The binder covers a surface of the addiction module toxin RelE formed by the exposed edge of its N-terminal strand and the helices beside it. The strand offers backbone hydrogen bonds, while the helices present hydrophobic side chains mixed with charged ones.

Target sequence: MYTVDYTRQALKTHSKLPRNIALQIREKMADITEDPYAQHGNVTKLQNRAGYGLRVGDWRVIYNIDRGKTIIIVIKIGTRGEVYR

Starting minibinder, 72 residues: DKNEQYVVILKGTKFTLTLDIEPNLLTVFVKSKKRPTDEEREEITKIARAIAKLLGKKKLLDVITYEDLDNV

Computed backbone of the complex, before any changes:
Amino acid sequence: MYTVDYTRQALKTHSKLPRNIALQIREKMADITEDPYAQHGNVTKLQNRAGYGLRVGDWRVIYNIDRGKTIIIVIKIGTRGEVYR
Amino acid sequence: DKNEQYVVILKGTKFTLTLDIEPNLLTVFVKSKKRPTDEEREEITKIARAIAKLLGKKKLLDVITYEDLDNV
């Protein structure tokens, strides 16, 4: 099972999300930590950078996988326009 | 209740754990001054899994954050 590291920015944004969105993100992240390389709905591999994007409503969670350390790193959370800048 | 959320803070010498208890998910927020070692992460996961089992939660998420200082 992978553990998840949140950056300080990602954690701060997560604490400000609507409750339903924050819970959906956590539930999806729990599923992803069980098998990060399986196919998960609303997850795409980023083409112009390393990492993956999880979609929840209008929100995006940008994360990467450190296989060597069995860690998922949530880099940032934001709206579609914000996370790709 | 189906939408209950409980927050419990457990203070230790090295880690502070905040438990966010939802009907079907336990989230364990781990605050640390330094990045946890691989061994410490395994210990945290064992504790979190045991709590999830005792509470009957189907899903578990460990969220680790460490200080945004020279030690992170």

Nothing here has been measured in an assay: the structures and all effects on binding are model predictions.

At the start, the binder's fourth strand pairs with RelE's backbone at Val4 and Tyr6, and its second and third strands lie over the helical surface around RelE's Arg26. Each variant is built on the current lead, initially the starting design, and compared with it. All substitutions are in the binder.

## Variant 1: V63A+D68I

Val63, on the fourth strand, rests against RelE's Tyr6, and Asp68, in the second helix, grazes RelE's Arg8. Predicted affinity decreases sharply, and the binder can no longer be placed reliably. Alanine may leave a gap beside the tyrosine ring, though the loss of an acid near Arg8 could also contribute.

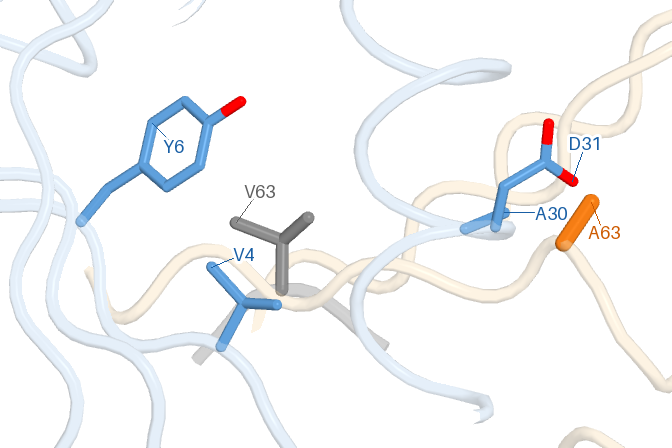
V63A laid onto the earlier design's pose, with the old side chain gray, the new one orange, and RelE's Val4, Tyr6, Ala30 and Asp31 blue. Each close-up shows one of several predicted models, with close polar atoms joined by dashes; the discussion ignores those that don't recur across predictions.

## Variant 2: D20E

Asp20, on the second strand, forms a salt bridge with RelE's Arg26. Lengthening it by one methylene is predicted to impair binding severely, and no dependable complex emerges. Since the charge is unchanged, the likely problem is that a longer, more flexible side chain fits this spot poorly.

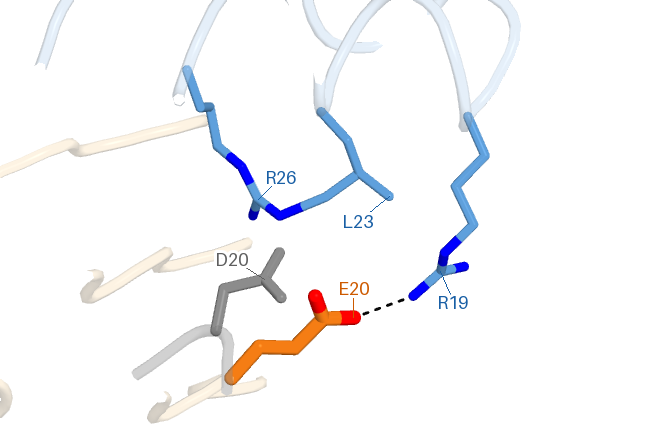
D20E beside RelE's Arg19, Leu23 and Arg26.

## Variant 3: T65W+Y66K

On the fourth strand, Thr65 contacts the target's Leu11 and Tyr66 brushes its Asp5. The pair brings a large decrease in predicted affinity and leaves the binding mode uncertain. Tryptophan may be too bulky beside Leu11, and both original residues favor strand structure, so either substitution could disturb the pairing edge.

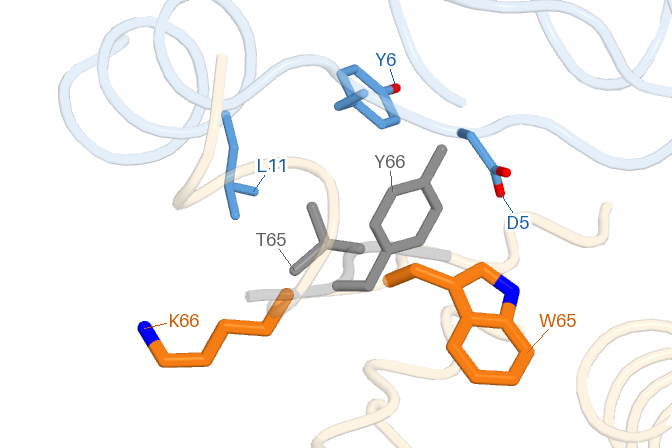
T65W+Y66K with RelE's Asp5, Tyr6 and Leu11.

## Variant 4: L25K+F29L

Both positions are on the third strand, where Leu25 lies against RelE's Arg26 and Glu27, and Phe29 against its Leu11, His14 and Arg26. Together the substitutions are predicted to impair binding greatly. With no trustworthy structure, the cause is a guess: lysine brings positive charge toward Arg26, and leucine covers less surface than an aromatic ring.

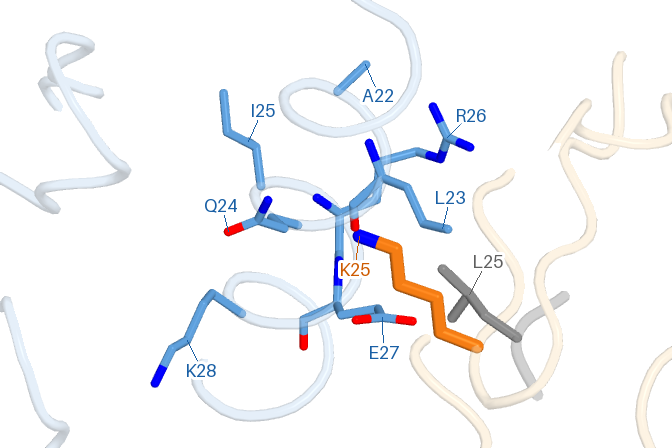
L25K laid onto the earlier design's pose, alongside RelE's Ala22 through Lys28.

## Variant 5: L61V

Leu61 reaches from the fourth strand to a helical patch made of RelE's Arg26, Met29 and Ala30. Predicted affinity decreases with valine, and the binder's position becomes uncertain. Valine is hydrophobic and well suited to strands, but it is probably too short to fill the same space.

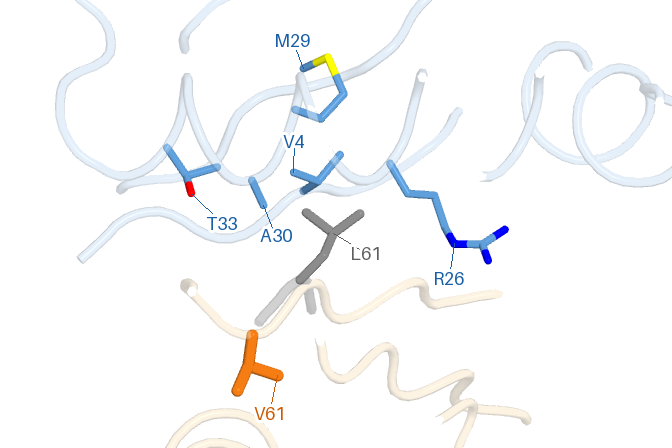
L61V facing RelE's Val4, Arg26, Met29, Ala30 and Thr33.

## Variant 6: R35E+V72Q

Arg35 sits in a binder loop near RelE's Lys69, another positive residue, while the C-terminal Val72 has no lasting contact with the target. Predicted affinity increases, and this variant becomes the current lead.

Glu35 forms a salt bridge with Lys69, although it also lies near RelE's negative Asp5. Turning repulsion into attraction is the likeliest explanation, since Gln72 makes no consistent contact either. The two are not tested separately, and both carry forward.

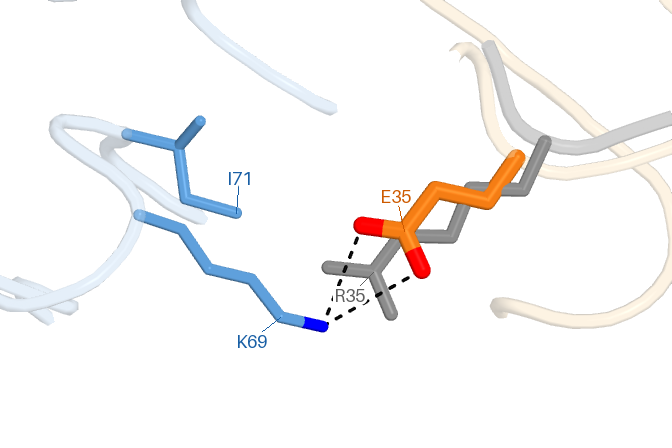
R35E near RelE's Lys69 and Ile71.

## Variant 7: R41G+L61D

Arg41, in the first helix, hydrogen-bonds to RelE's Thr3, pairs with its Asp5 and leans on its Ile71. Leu61 now touches RelE's Val4 as well as the helical patch. Replacing both is predicted to impair binding heavily, with no convincing docked arrangement. Glycine removes the arginine side chain and may loosen the helix, while aspartate would put a charge in largely nonpolar surroundings.

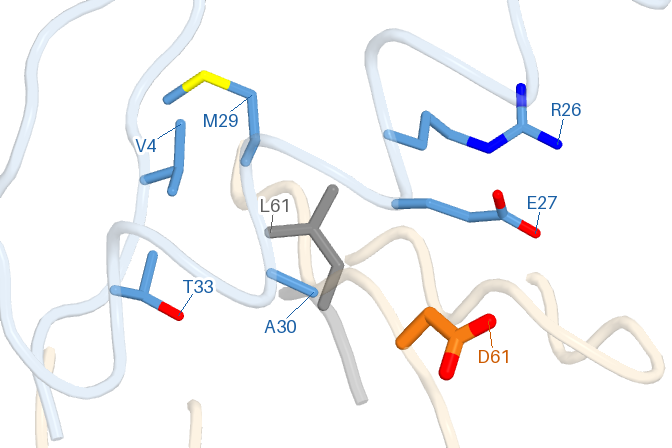
L61D laid onto the earlier design's pose, among RelE's Val4, Arg26, Met29 and Ala30.

## Variant 8: R41K

Here Arg41, with its contacts to the target's Thr3, Asp5 and Ile71, is exchanged for another positive residue. Predicted affinity decreases steeply, and the model cannot settle on a complex. Charge alone is apparently insufficient. Arginine's longer reach and flat guanidinium group probably allow hydrogen bonding and packing that lysine's amine cannot reproduce.

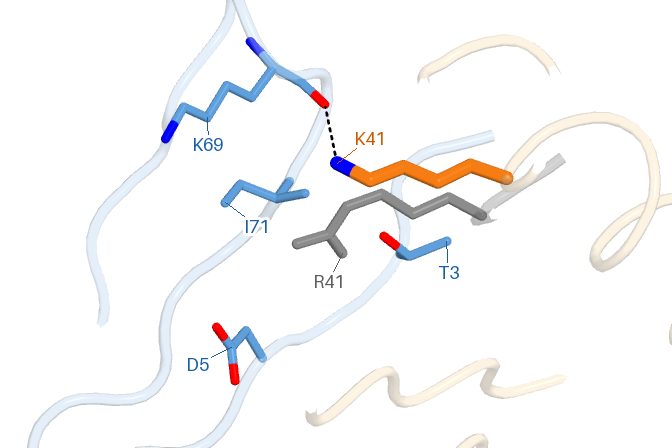
R41K with RelE's Thr3, Asp5, Lys69 and Ile71.

## Variant 9: R49M+L61W

Arg49, in the first helix, lies against RelE's Met1, and Leu61 sits among RelE's Val4, Arg26, Met29 and Ala30. The result is a large decrease in predicted affinity, without a reliable structure to inspect. Tryptophan plausibly overfills the leucine's site, but the effect of Met49 cannot be separated out.

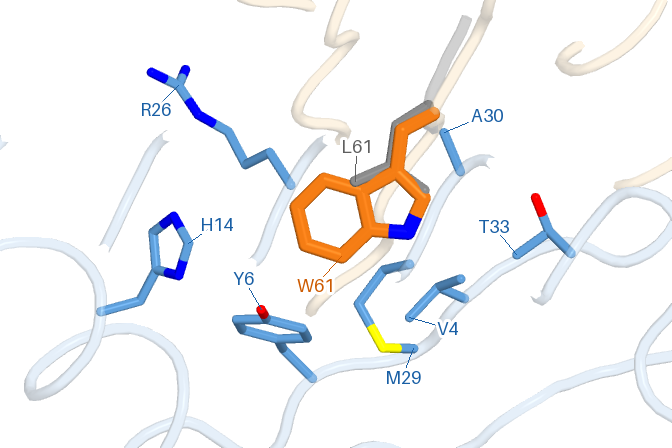
L61W amid RelE's Val4, Tyr6, Arg26, Met29 and Ala30.

## Variant 10: V63F+Y66N

Val63 contacts the target's Tyr6, and Tyr66 only skims its Asp5. This combination is predicted to impair binding badly, and the geometry of the complex is unresolved. Phenylalanine may crowd the target's tyrosine, while asparagine is a poor strand former. Both a smaller and a larger residue at position 63 have now fared poorly, though each had a companion substitution.

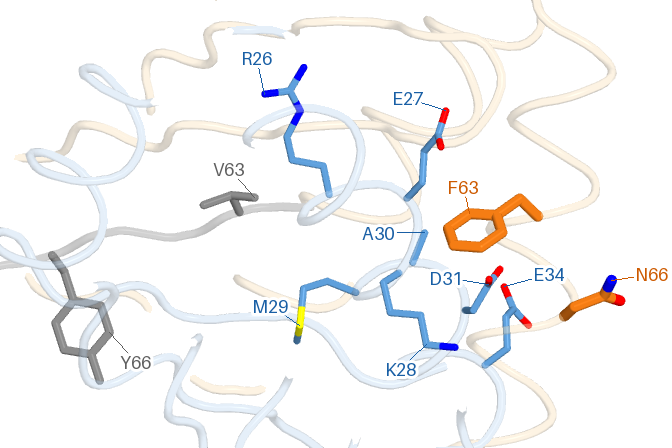
V63F+Y66N laid onto the earlier design's pose, with RelE's Arg26 through Asp31 and Glu34.

## Variant 11: T45Q+L60G

Thr45, in the first helix, makes glancing contact with RelE's Met1 and Thr3, and Leu60, on the fourth strand, rests on that same Met1. Predicted affinity is essentially unchanged, so the current lead stays.

Gln45 settles against Thr3, while Gly60 just reaches RelE's Ala30. The target's Val4 loses its contact with the binder's Leu61 and its backbone hydrogen bond to the binder's Asp62. Gains and losses may cancel, or neither position may matter much.

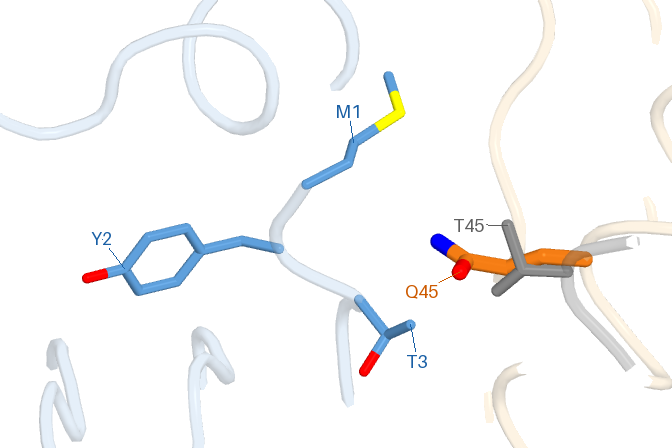
T45Q next to RelE's Met1, Tyr2 and Thr3.

## Variant 12: L25V+A48N

Leu25 spans RelE's Arg26 and Glu27, whereas Ala48, in the first helix, has no regular target partner. These substitutions are predicted to impair binding.

Val25 keeps only the Glu27 contact, and the binder's Thr27 loses its hydrogen bond to Arg26. Contacts gained elsewhere, including a salt bridge from the binder's Glu22 to Arg26, do not appear to compensate. Looser packing around that arginine is a reasonable explanation, although Asn48, still without a target partner, could also weaken its helix.

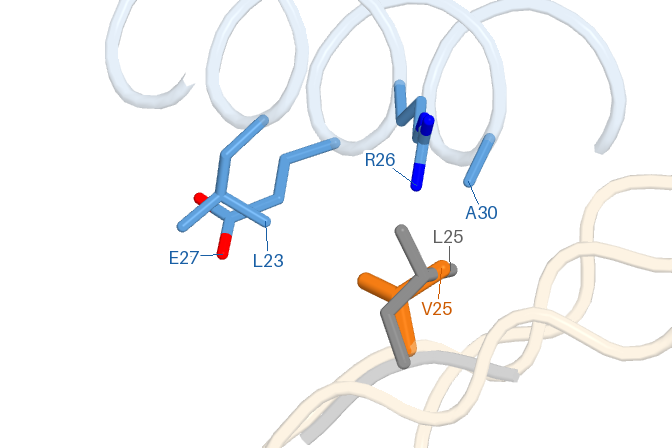
L25V opposite RelE's Leu23, Arg26, Glu27 and Ala30.

## Variant 13: R41N+R49W

Both arginines belong to the first helix, with Arg41 engaging RelE's Thr3, Asp5 and Ile71, and Arg49 its Met1. Predicted affinity decreases greatly, and no credible placement is found. Asparagine is short and neutral, so it cannot preserve the salt bridge to Asp5. That reading agrees with the sensitivity seen in R41K, though Trp49 may add its own penalty.

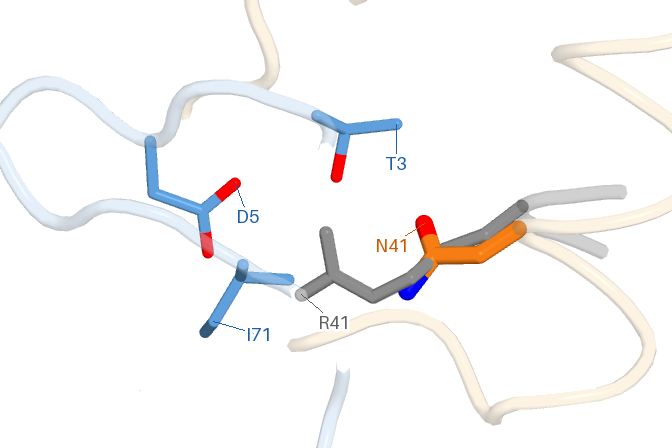
R41N beside RelE's Thr3, Asp5 and Ile71.

## Variant 14: L25I+E35D

Leu25 covers the target's Arg26 and Glu27, and Glu35 pairs with its Lys69 while sitting near its Asp5. Although chemically conservative, the pair is predicted to impair binding severely, leaving no dependable contacts to explain why. Isoleucine branches closer to the backbone, as valine does, and may fit the helix poorly. Aspartate may fall short of Lys69.

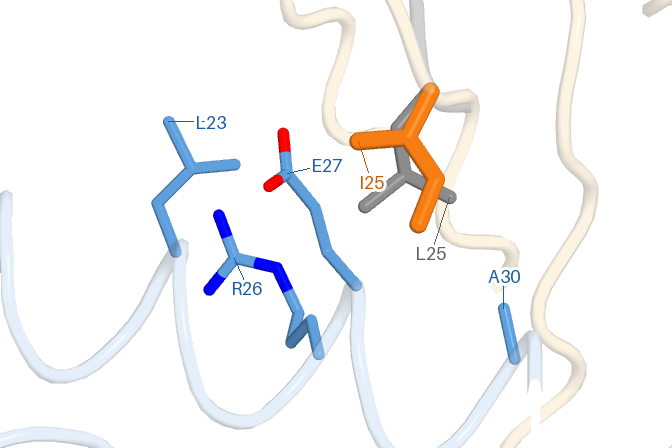
L25I against RelE's Leu23, Arg26, Glu27 and Ala30.

## Variant 15: F29D

In the current lead, the ring of Phe29 lies against RelE's Leu11. With aspartate there, predicted affinity decreases by a wide margin and the docking becomes unreliable. The substitution probably costs both hydrophobic contact and the energy needed to strip water from a carboxylate next to a leucine.

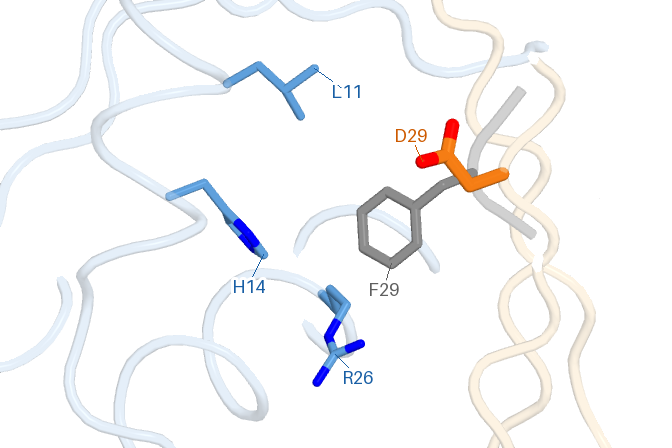
F29D with RelE's Leu11, His14 and Arg26.

## Variant 16: I64F

Ile64, on the fourth strand, contributes through its backbone, which hydrogen-bonds to RelE's Val4 and Tyr6. Phenylalanine is predicted to improve binding, and I64F joins the current lead.

The backbone pairing persists, and the ring now lies over RelE's Thr3 and Asp5. The binder's Tyr66 also gains packing and a hydrogen bond with Asp5. Side chains alternate sides along a strand, so position 64 points away from the face used by Leu61 and Val63. There seems to be room on this side for a larger residue to add contact.

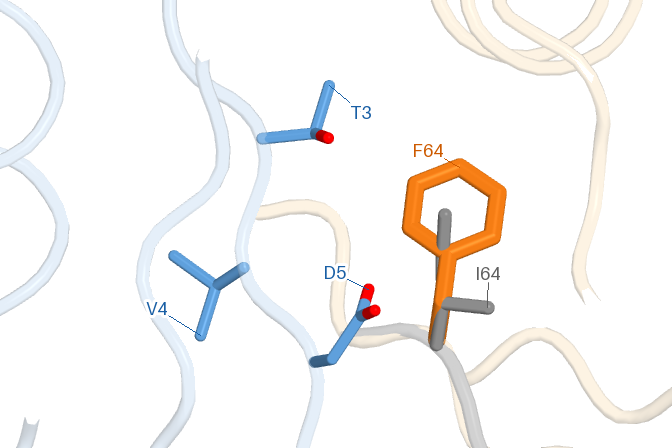
I64F over RelE's Thr3, Val4 and Asp5.

## Variant 17: D20V+D62I

Asp20 makes its salt bridge with RelE's Arg26, while Asp62, on the fourth strand, has only marginal contact with RelE's Val4 in the current lead. Predicted affinity increases, and both substitutions are kept.

Ile62 contacts the target's Met1 and Thr3 and makes a backbone hydrogen bond with Val4. Val20 hardly reaches Arg26, but the binder's Phe29 now meets that arginine. At RelE's Arg19, the binder's Asn3 and Gln5 gain contacts as its Glu22 loses a salt bridge. The binder's Arg41 also gives up its hydrogen bond to Thr3.

Valine and isoleucine favor strands much more than aspartate does, so a firmer sheet and added nonpolar contact may explain the gain. Neither substitution can be credited alone, but the Asp20 salt bridge is dispensable in this setting.

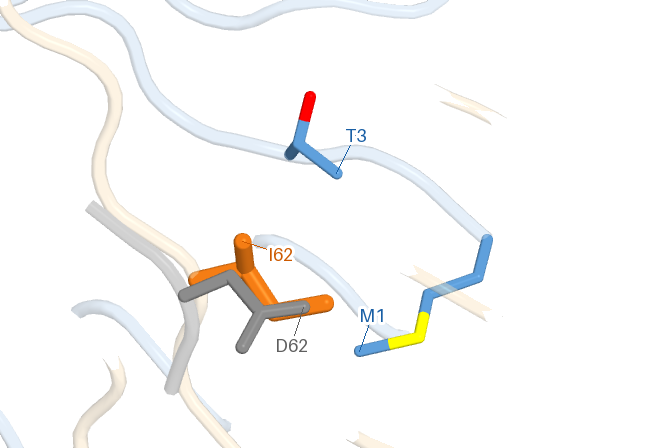
D62I alongside RelE's Met1 and Thr3.

## Variant 18: L61F

Leu61 occupies the patch formed by RelE's Arg26, Met29 and Ala30. An aromatic ring here is predicted to impair binding, and the current lead is retained.

Phe61 keeps those partners and adds the target's Val4 and Tyr6, and the binder's Arg41 regains its hydrogen bond to RelE's Thr3. However, the binder's Asn3 and Gln5 lose the target's Arg19, and its Phe29 loses Arg26. The larger ring may shift the binder, gaining local contact at the expense of the wider fit.

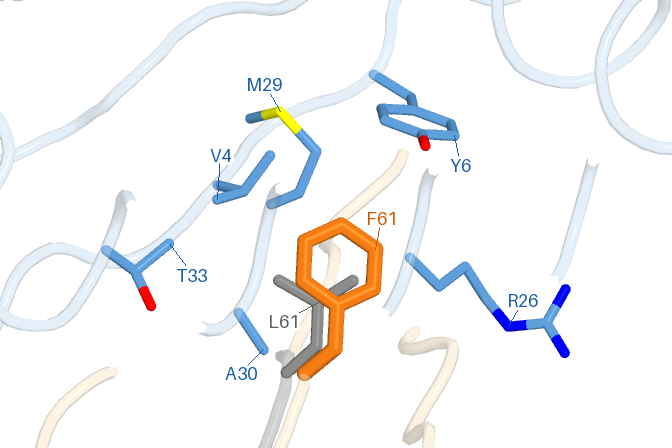
L61F among RelE's Val4, Tyr6, Arg26, Met29, Ala30 and Thr33.

## The best design and what RelE wants from a binder

Variant 17 is the best overall, carrying D20V+R35E+D62I+I64F+V72Q relative to the start. Its predicted affinity is far higher than the starting design's, and its interface is modelled with confidence.

Final sequence: DKNEQYVVILKGTKFTLTLVIEPNLLTVFVKSKKEPTDEEREEITKIARAIAKLLGKKKLLIVFTYEDLDNQ

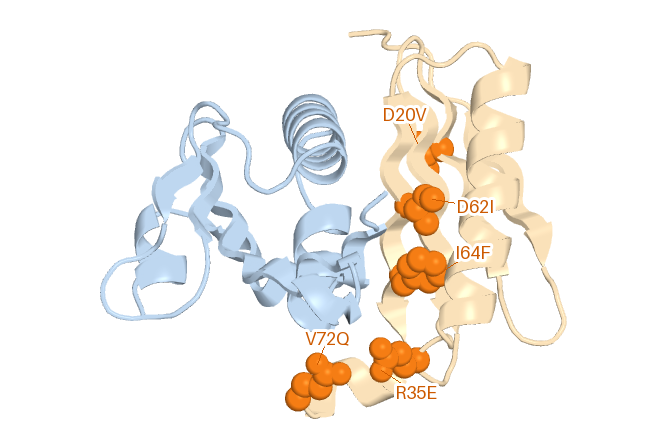
The whole final complex, with RelE pale blue, the binder pale orange and the side chains that differ from the start shown as orange spheres.

The predictions favor a binder strand that pairs with RelE's backbone at Val4 and Tyr6, with different side chains on its two faces. Toward RelE's Met1 and Thr3, they favor substantial hydrophobic residues, here Ile62 and Phe64, followed by Tyr66 at the target's Asp5. On the opposite face they favor moderate size, as in Leu61, Val63 and Thr65. The evidence is clearest at position 61, where valine and phenylalanine each lower predicted affinity on their own.

Over RelE's helices, the preferred binder keeps Leu25, Thr27 and Phe29 around the target's Arg26, with the phenylalanine also covering its Leu11. The favored charges include the binder's Arg41 opposite RelE's Asp5 and, on the evidence of paired substitutions, its Glu35 opposite RelE's Lys69. Binder position 20 accommodates a compact aspartate or valine.

The predictions argue against glutamate at position 20, lysine in place of Arg41, and charged residues at the hydrophobic contacts, most clearly position 29. They also disfavor extra bulk at position 61, and probably at 63 and 65, so added size is best placed on the strand face that covers RelE's Thr3.